The target is an ACT domain-containing protein from Streptomycetaceae, and the sequence used here may be a single domain of it. The site is a mostly helical surface with a nonpolar middle and charged borders, and the binder is a three-helix minibinder of 75 residues. None of these binders has been made or assayed, so all structures and binding effects are predictions.

Target sequence: MDAARLVAQAEQTMRGAPQPDDIIAEAWQAFELTEAVGRLLTADHERPVVRAGPGPVVGAAGGDPPRAVRLTGVRDPEGTLRALRTLLGEIGLALVAVTCTAEDEAAYWNCIEALDAVDEAKDRVRALTRETRGEGR

Starting binder: PNLFELLFMLFGFNPGDEEILKELFDVALENLKKRYEKMLSKAKNKEERKELFKRYIKTAKKFIDLFADVMEEMQ

The middle of the site consists of target G92, L93, A94, V96, A97 and C100, adjoined by Y108, W109, I112 and L115. In the starting model, binder helix 1 presents F4 and F8 to the target, helix 2 runs from target L93 to W109, and helix 3 covers target I112 and L115. Salt bridges link binder R35, K62, D69 and E73 to target E105, D116, K122 and R85, respectively. Every edit is in the binder, and each mutant is built on and compared with the current lead, the best design up to that point.

The first mutant, N31V/K38R, has weaker predicted binding than the starting design. Binder N31 donates a hydrogen bond to the backbone of target C100, whereas valine can only rest against that residue. The binder shifts, and its L24 and F25 lose contacts in the nonpolar middle. Neither lysine nor arginine at position 38 steadily engages the target, so the missing hydrogen bond is the likelier cause.

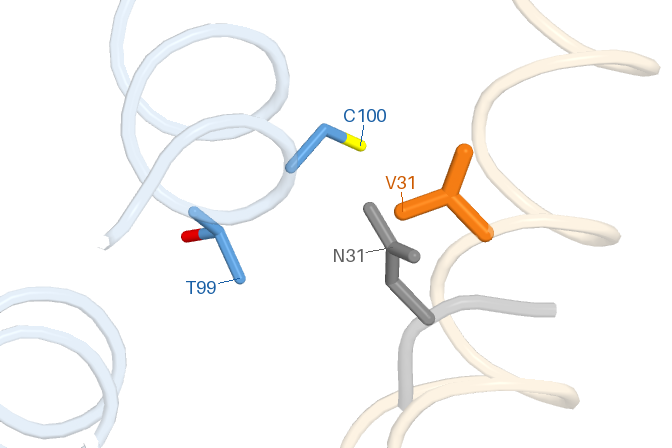
N31V beside target T99 and C100, with the old side chain in gray, the new one in orange and target residues in blue. Throughout, dashed lines are the polar contacts of just the one model drawn; only those that persist from model to model count as bonds in the text.

F63L leaves predicted binding about the same, and the starting design is kept. The phenylalanine reaches target I112 and L115, the smaller leucine only L115. As the binder resettles, its L24 meets target C100 and its K62 meets target D119, which may offset the loss.

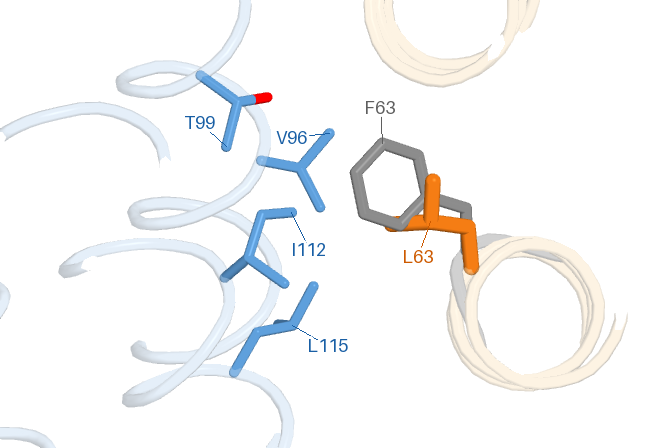
F63L with target V96, T99, I112 and L115.

With R35I the modelled interface improves, and this mutant becomes the current lead. The arginine's hydrogen bond to the backbone of target A102 and its salt bridge with E105 disappear, but isoleucine retains the contact with Y108 and adds W109. Meanwhile binder K38 and M39 settle against target E105, and binder K42 takes over the salt bridge. A compact nonpolar side chain appears to suit the aromatic pair, particularly when a neighbor can satisfy the nearby charge.

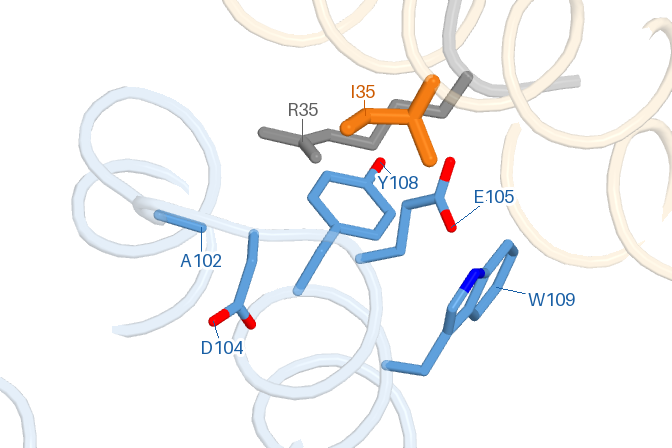
R35I among target A102, D104, E105, Y108 and W109.

L3A/F4V/L24F strengthens predicted binding, and all three edits are carried forward. Where L24 touches only target A97, F24 spans L93, V96 and A97. On helix 1, A3 gains a contact with target C100, V4 sits on target A97 where F4 had reached I23, and binder L7 picks up target L93. The ring plausibly fills the middle of the site while smaller side chains let helix 1 settle, though this mutant cannot separate their contributions.

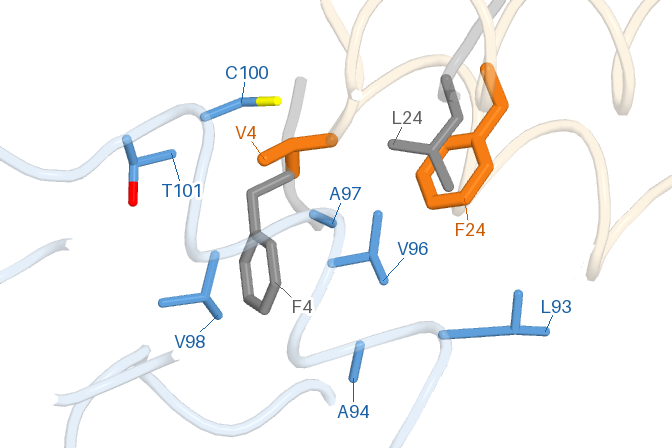
F4V and L24F facing target L93, A94, V96, A97, V98, C100 and T101.

The modelled interface deteriorates with V27F. Valine only grazes target C100, and phenylalanine makes a fuller contact there, but binder A3, V4 and L7 lose their contacts with target C100, A97 and A94, respectively. The ring seems to occupy room that helix 1 needs.

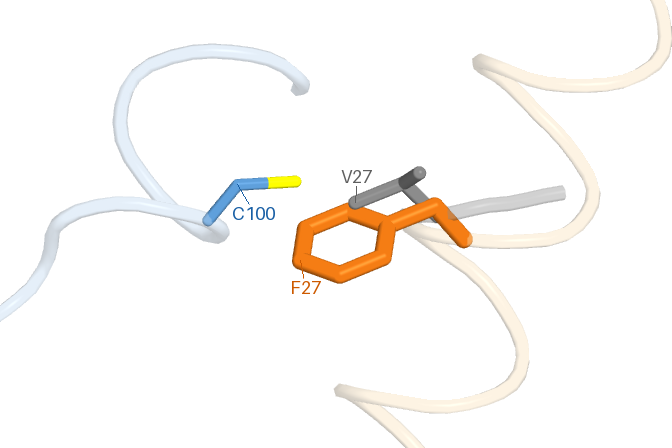
V27F next to target C100.

L7H/R55H makes no appreciable difference to predicted binding and is not adopted. Binder R55 touches target W109 alone, while H55 lies against Y108, W109 and I112 and hydrogen-bonds to Y108. In the shifted complex, however, H7 meets target A17 in place of the leucine's L93, A94 and A97, and binder N31 loses its backbone hydrogen bond, which in the current lead goes to target T99. Gains and losses may roughly cancel.

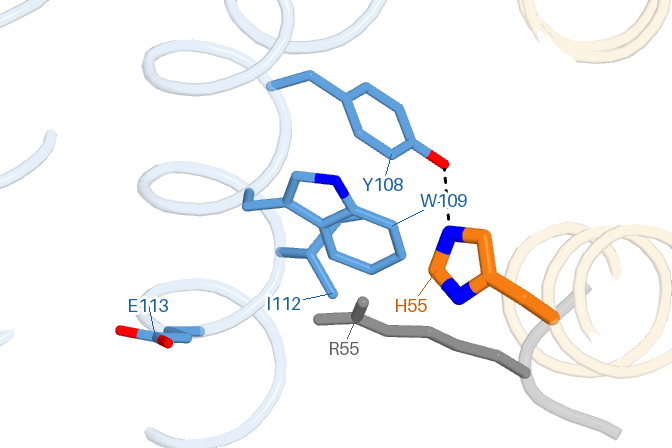
R55H with target Y108, W109, I112 and E113.

For V4M/L7H/V70N, predicted binding is weaker. Neither M4 nor H7 finds a lasting partner, and binder A3 leaves target C100, so helix 1 gives up much of its hold on the nonpolar middle. N70 still touches target L93, but sets a polar amide against it. Either effect could contribute.

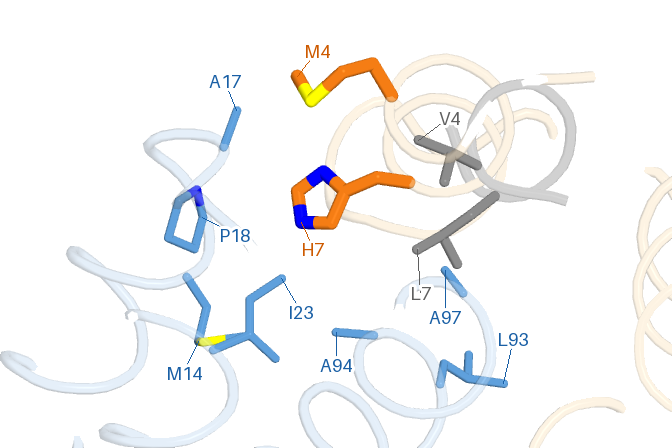
L7H and V4M shown with target M14, A17, P18, I23, L93, A94 and A97.

A28G makes predicted binding far weaker. The alanine, in helix 2, only brushes target V96 and C100, yet the mutant cannot be placed reliably on the target, so there are no new contacts to interpret. Glycine removes a methyl group and favors helices much less than alanine does, and it may unsettle the helix that carries binder F24 and N31.

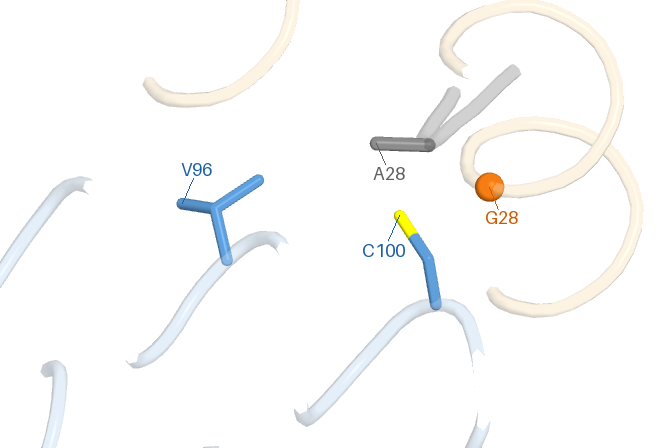
A28G near target V96 and C100.

With L66I/V70N the modelled interface deteriorates sharply. Binder L66 lies on target G92 and L93; isoleucine keeps G92 but exchanges L93 for V96 and L115. N70 remains against target L93 as the binder moves, and A3, V4 and L7 of helix 1 all lose contacts. Branching close to the backbone at position 66, polarity at position 70, or both may disturb the fit around that target leucine.

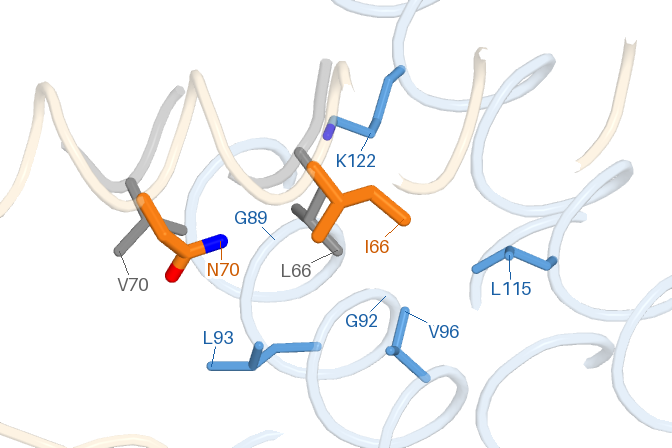
L66I and V70N with target G89, G92, L93, V96, L115 and K122.

L7H/E73M gives stronger predicted binding and becomes the current lead. This time H7 preserves the leucine's contacts with target L93, A94 and A97. Binder E73 no longer has a steady partner in the preceding lead, whereas M73 lies along target R85, whose side chain offers a hydrocarbon stretch as well as a charge. Binder L10, F11 and F13 gain contacts with target L93, M14 and T86, respectively, although V4 loosens from target A97. The benefit may come from this broader coverage, and neither edit can be credited alone.

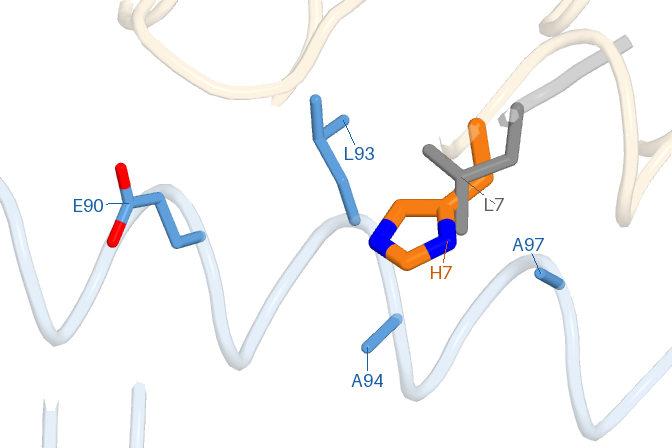
L7H beside target E90, L93, A94 and A97.

N31T/L66I weakens predicted binding. Threonine still touches target C100 but lacks the asparagine's hydrogen bond to the backbone of T99, while I66 has the same partners as the leucine. The binder shifts, and its A3, H7 and F13 lose contacts. The lost bond is the clearer local change, though position 66 may play a part.

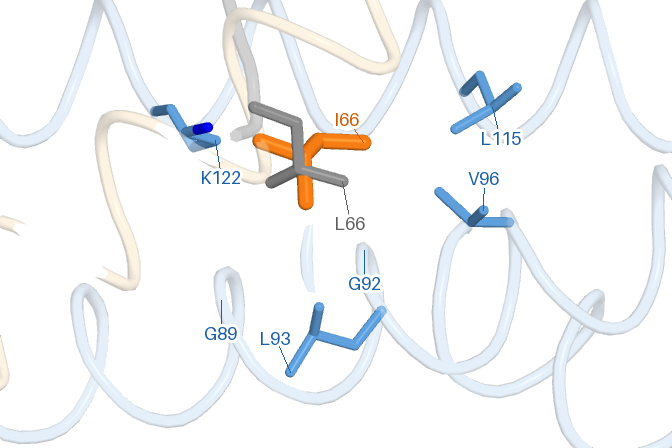
L66I among target G89, G92, L93, V96, L115 and K122.

Predicted binding is much weaker for F11R/F24I. In the binder loop, F11 contacts target M14, R15 and E90; arginine keeps only R15, a residue of like charge. At position 24, isoleucine just skims target L93 where the ring covered L93, V96 and A97. Binder L10 and F13 also lose contacts. Removing two broad aromatic surfaces probably accounts for the size of the drop, in unknown shares.

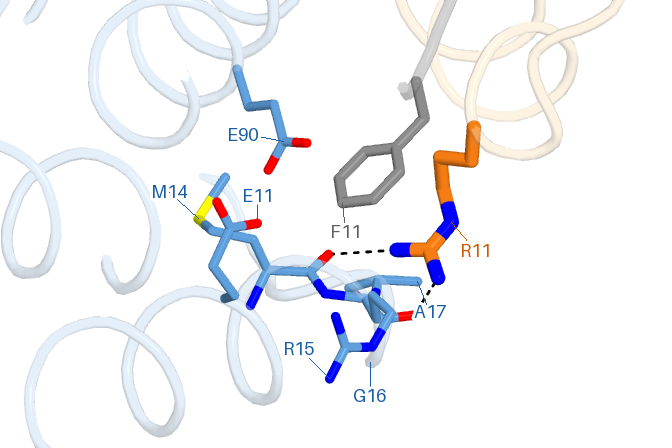
F11R with target E11, M14, R15, G16, A17 and E90.

When R55H is made alone, the modelled interface deteriorates. Histidine again adds target Y108 and I112 to the arginine's W109 contact and hydrogen-bonds to Y108. But the binder moves, taking A3 off target C100 and H7 off target L93 and A94. The richer local contact apparently comes at the expense of helix 1.

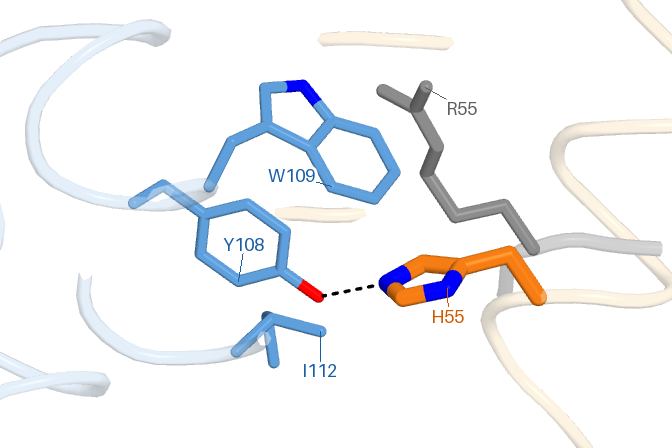
R55H against target Y108, W109 and I112.

V4M/L66I/V70N brings a large fall in predicted binding. Valine's light contact with target A97 and T101 is gone in M4, I66 adds target V96, and N70 stays on target L93. The binder is displaced, with losses at A3 and H7. Both mutants containing L66I/V70N have now fared very poorly, which suggests that the pair is unfavorable without showing which member matters more.

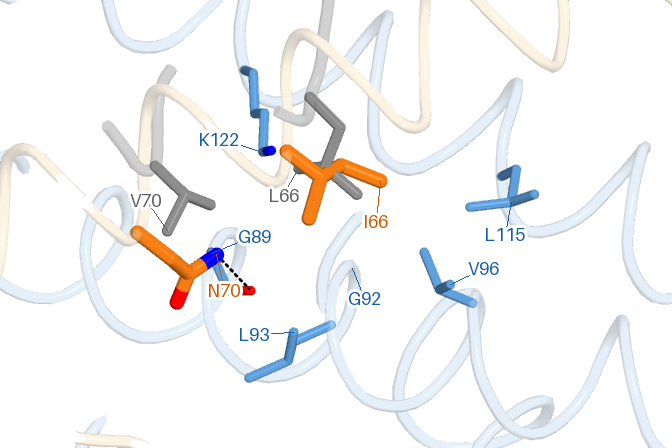
L66I and V70N facing target G89, G92, L93, V96, L115 and K122.

V4M by itself also weakens predicted binding. The methionine has no stable contact to replace the valine's slight one, and farther along the chain binder F11 loses target M14 and R15 while F13 loses target T86. A longer side chain here may disturb the seating of helix 1 and the following loop, although the contacts do not show how.

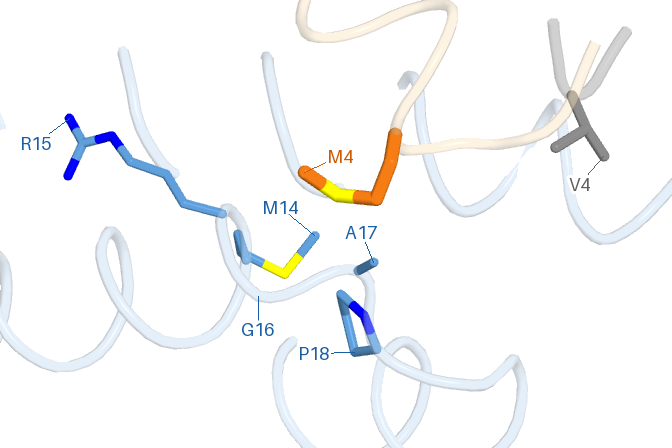
V4M with target M14, R15, G16, A17 and P18, the previous binder superimposed on the new pose.

With N31T alone, the modelled interface deteriorates greatly. Contact with target C100 survives, but the hydrogen bond to the backbone of target T99 does not, and binder A3, F8 and F11 lose contacts as the pose changes. Threonine's hydroxyl probably lacks the reach of the asparagine amide. Together with the valine mutant, this points to the bond as an anchor for helix 2. The contacts do not explain why the drop is smaller alongside L66I.

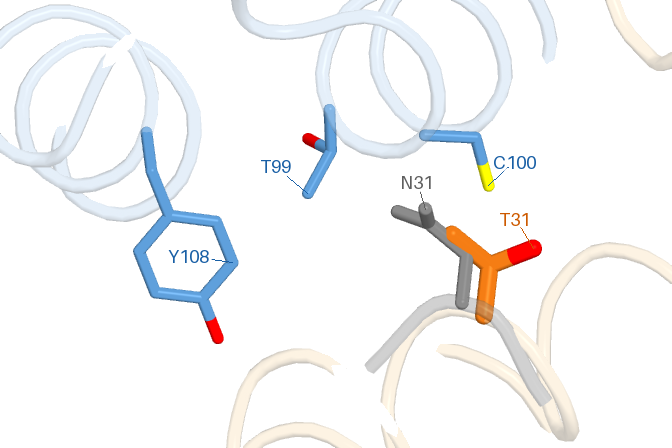
N31T beside target T99, C100 and Y108.

F24L/D69E is predicted to bind more weakly than the current lead. Leucine keeps target A97 but gives up L93 and V96, and the binder loop loses contacts at F11 and F13. E69 retains the aspartate's salt bridges with target R85 and K122, though it no longer lies closely against K122. The missing ring is the more likely cause, in keeping with the other mutants at position 24, none of which changes that position alone.

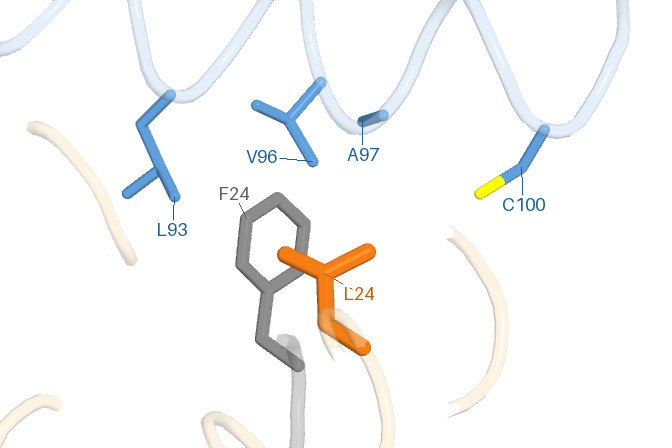
F24L over target L93, V96, A97 and C100.

F8D/K62R leaves predicted binding far weaker. Arginine keeps the lysine's salt bridges with target D116 and D119 and adds close contact with L115 and D119. Aspartate, however, loses the phenylalanine's contact with target A17, while binder H7 parts from target L93 and F13 from target T86 and G89. Replacing a large nonpolar group on helix 1 with a charge seems the more damaging edit, although the two are not separated.

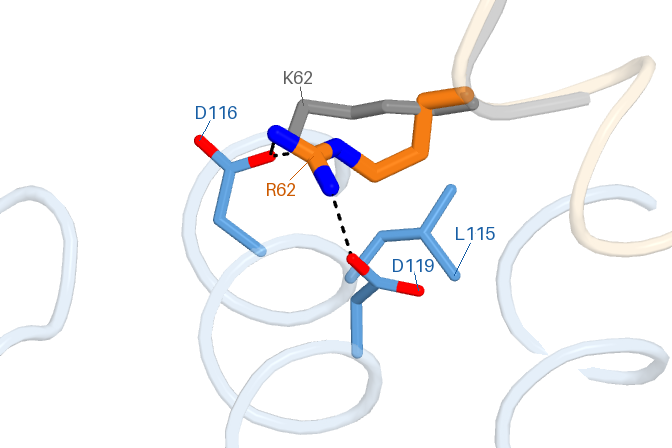
K62R with target L115, D116 and D119.

For V4M/R55H, the modelled interface deteriorates, as it does with each edit singly. H55 makes its familiar contacts with target Y108, W109 and I112, and M4 again finds no partner. Binder A3 loses target C100 and H7 loses target A94 and A97, so the cost once more appears to fall on helix 1.

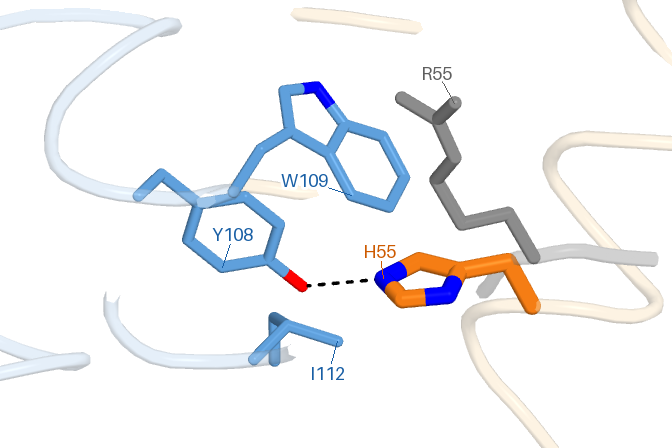
R55H next to target Y108, W109 and I112.

The best design overall is therefore the lead reached with L7H/E73M, which carries L3A/F4V/L7H/L24F/R35I/E73M. Its predicted binding is far stronger than that of the starting design, and its interface is modelled with confidence.

Final binder: PNAVELHFMLFGFNPGDEEILKEFFDVALENLKKIYEKMLSKAKNKEERKELFKRYIKTAKKFIDLFADVMEMMQ

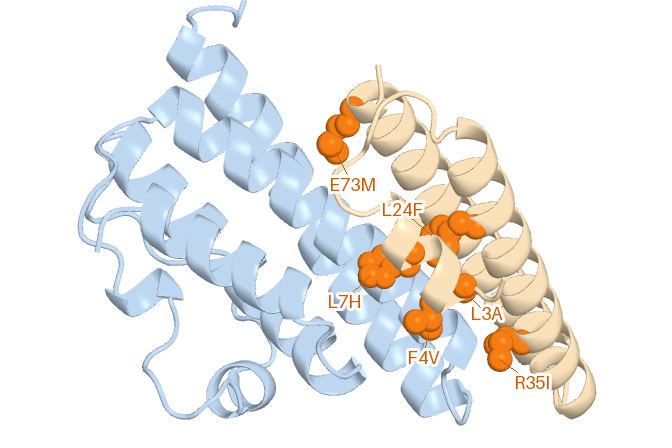
The whole final complex, with the target in pale blue, the binder in pale orange and the side chains that differ from the start as orange spheres.

The predictions favor a binder that covers target L93, V96 and A97 broadly while keeping helix 1 and its loop seated. That means phenylalanine at binder position 24, supported by F25, L66 and V70; small side chains at 3 and 4; histidine or leucine at 7; and aromatic rings at 8, 11 and 13 for the surface around target M14, A17 and E90. On helix 2 they favor alanine at 28, asparagine at 31 to reach the target backbone, and a compact nonpolar residue such as isoleucine at 35 against target Y108. Position 63 accepts phenylalanine or leucine, at least in the starting design. At the borders, the best model pairs binder K38 and K42 with target E105, binder K62 with target D116 and D119, and binder D69 with target R85 and K122, with binder E72 and M73 also meeting R85.

The predictions disfavor glycine at 28, a short branched residue at 31, added bulk at 4 or 27, and histidine at 55. On the evidence of combined edits, they also disfavor charges at 8 or 11, aliphatic residues at 24, and isoleucine at 66 together with asparagine at 70. On this target, an added local contact is seldom predicted to help if it draws helix 1 or its loop away from the surface.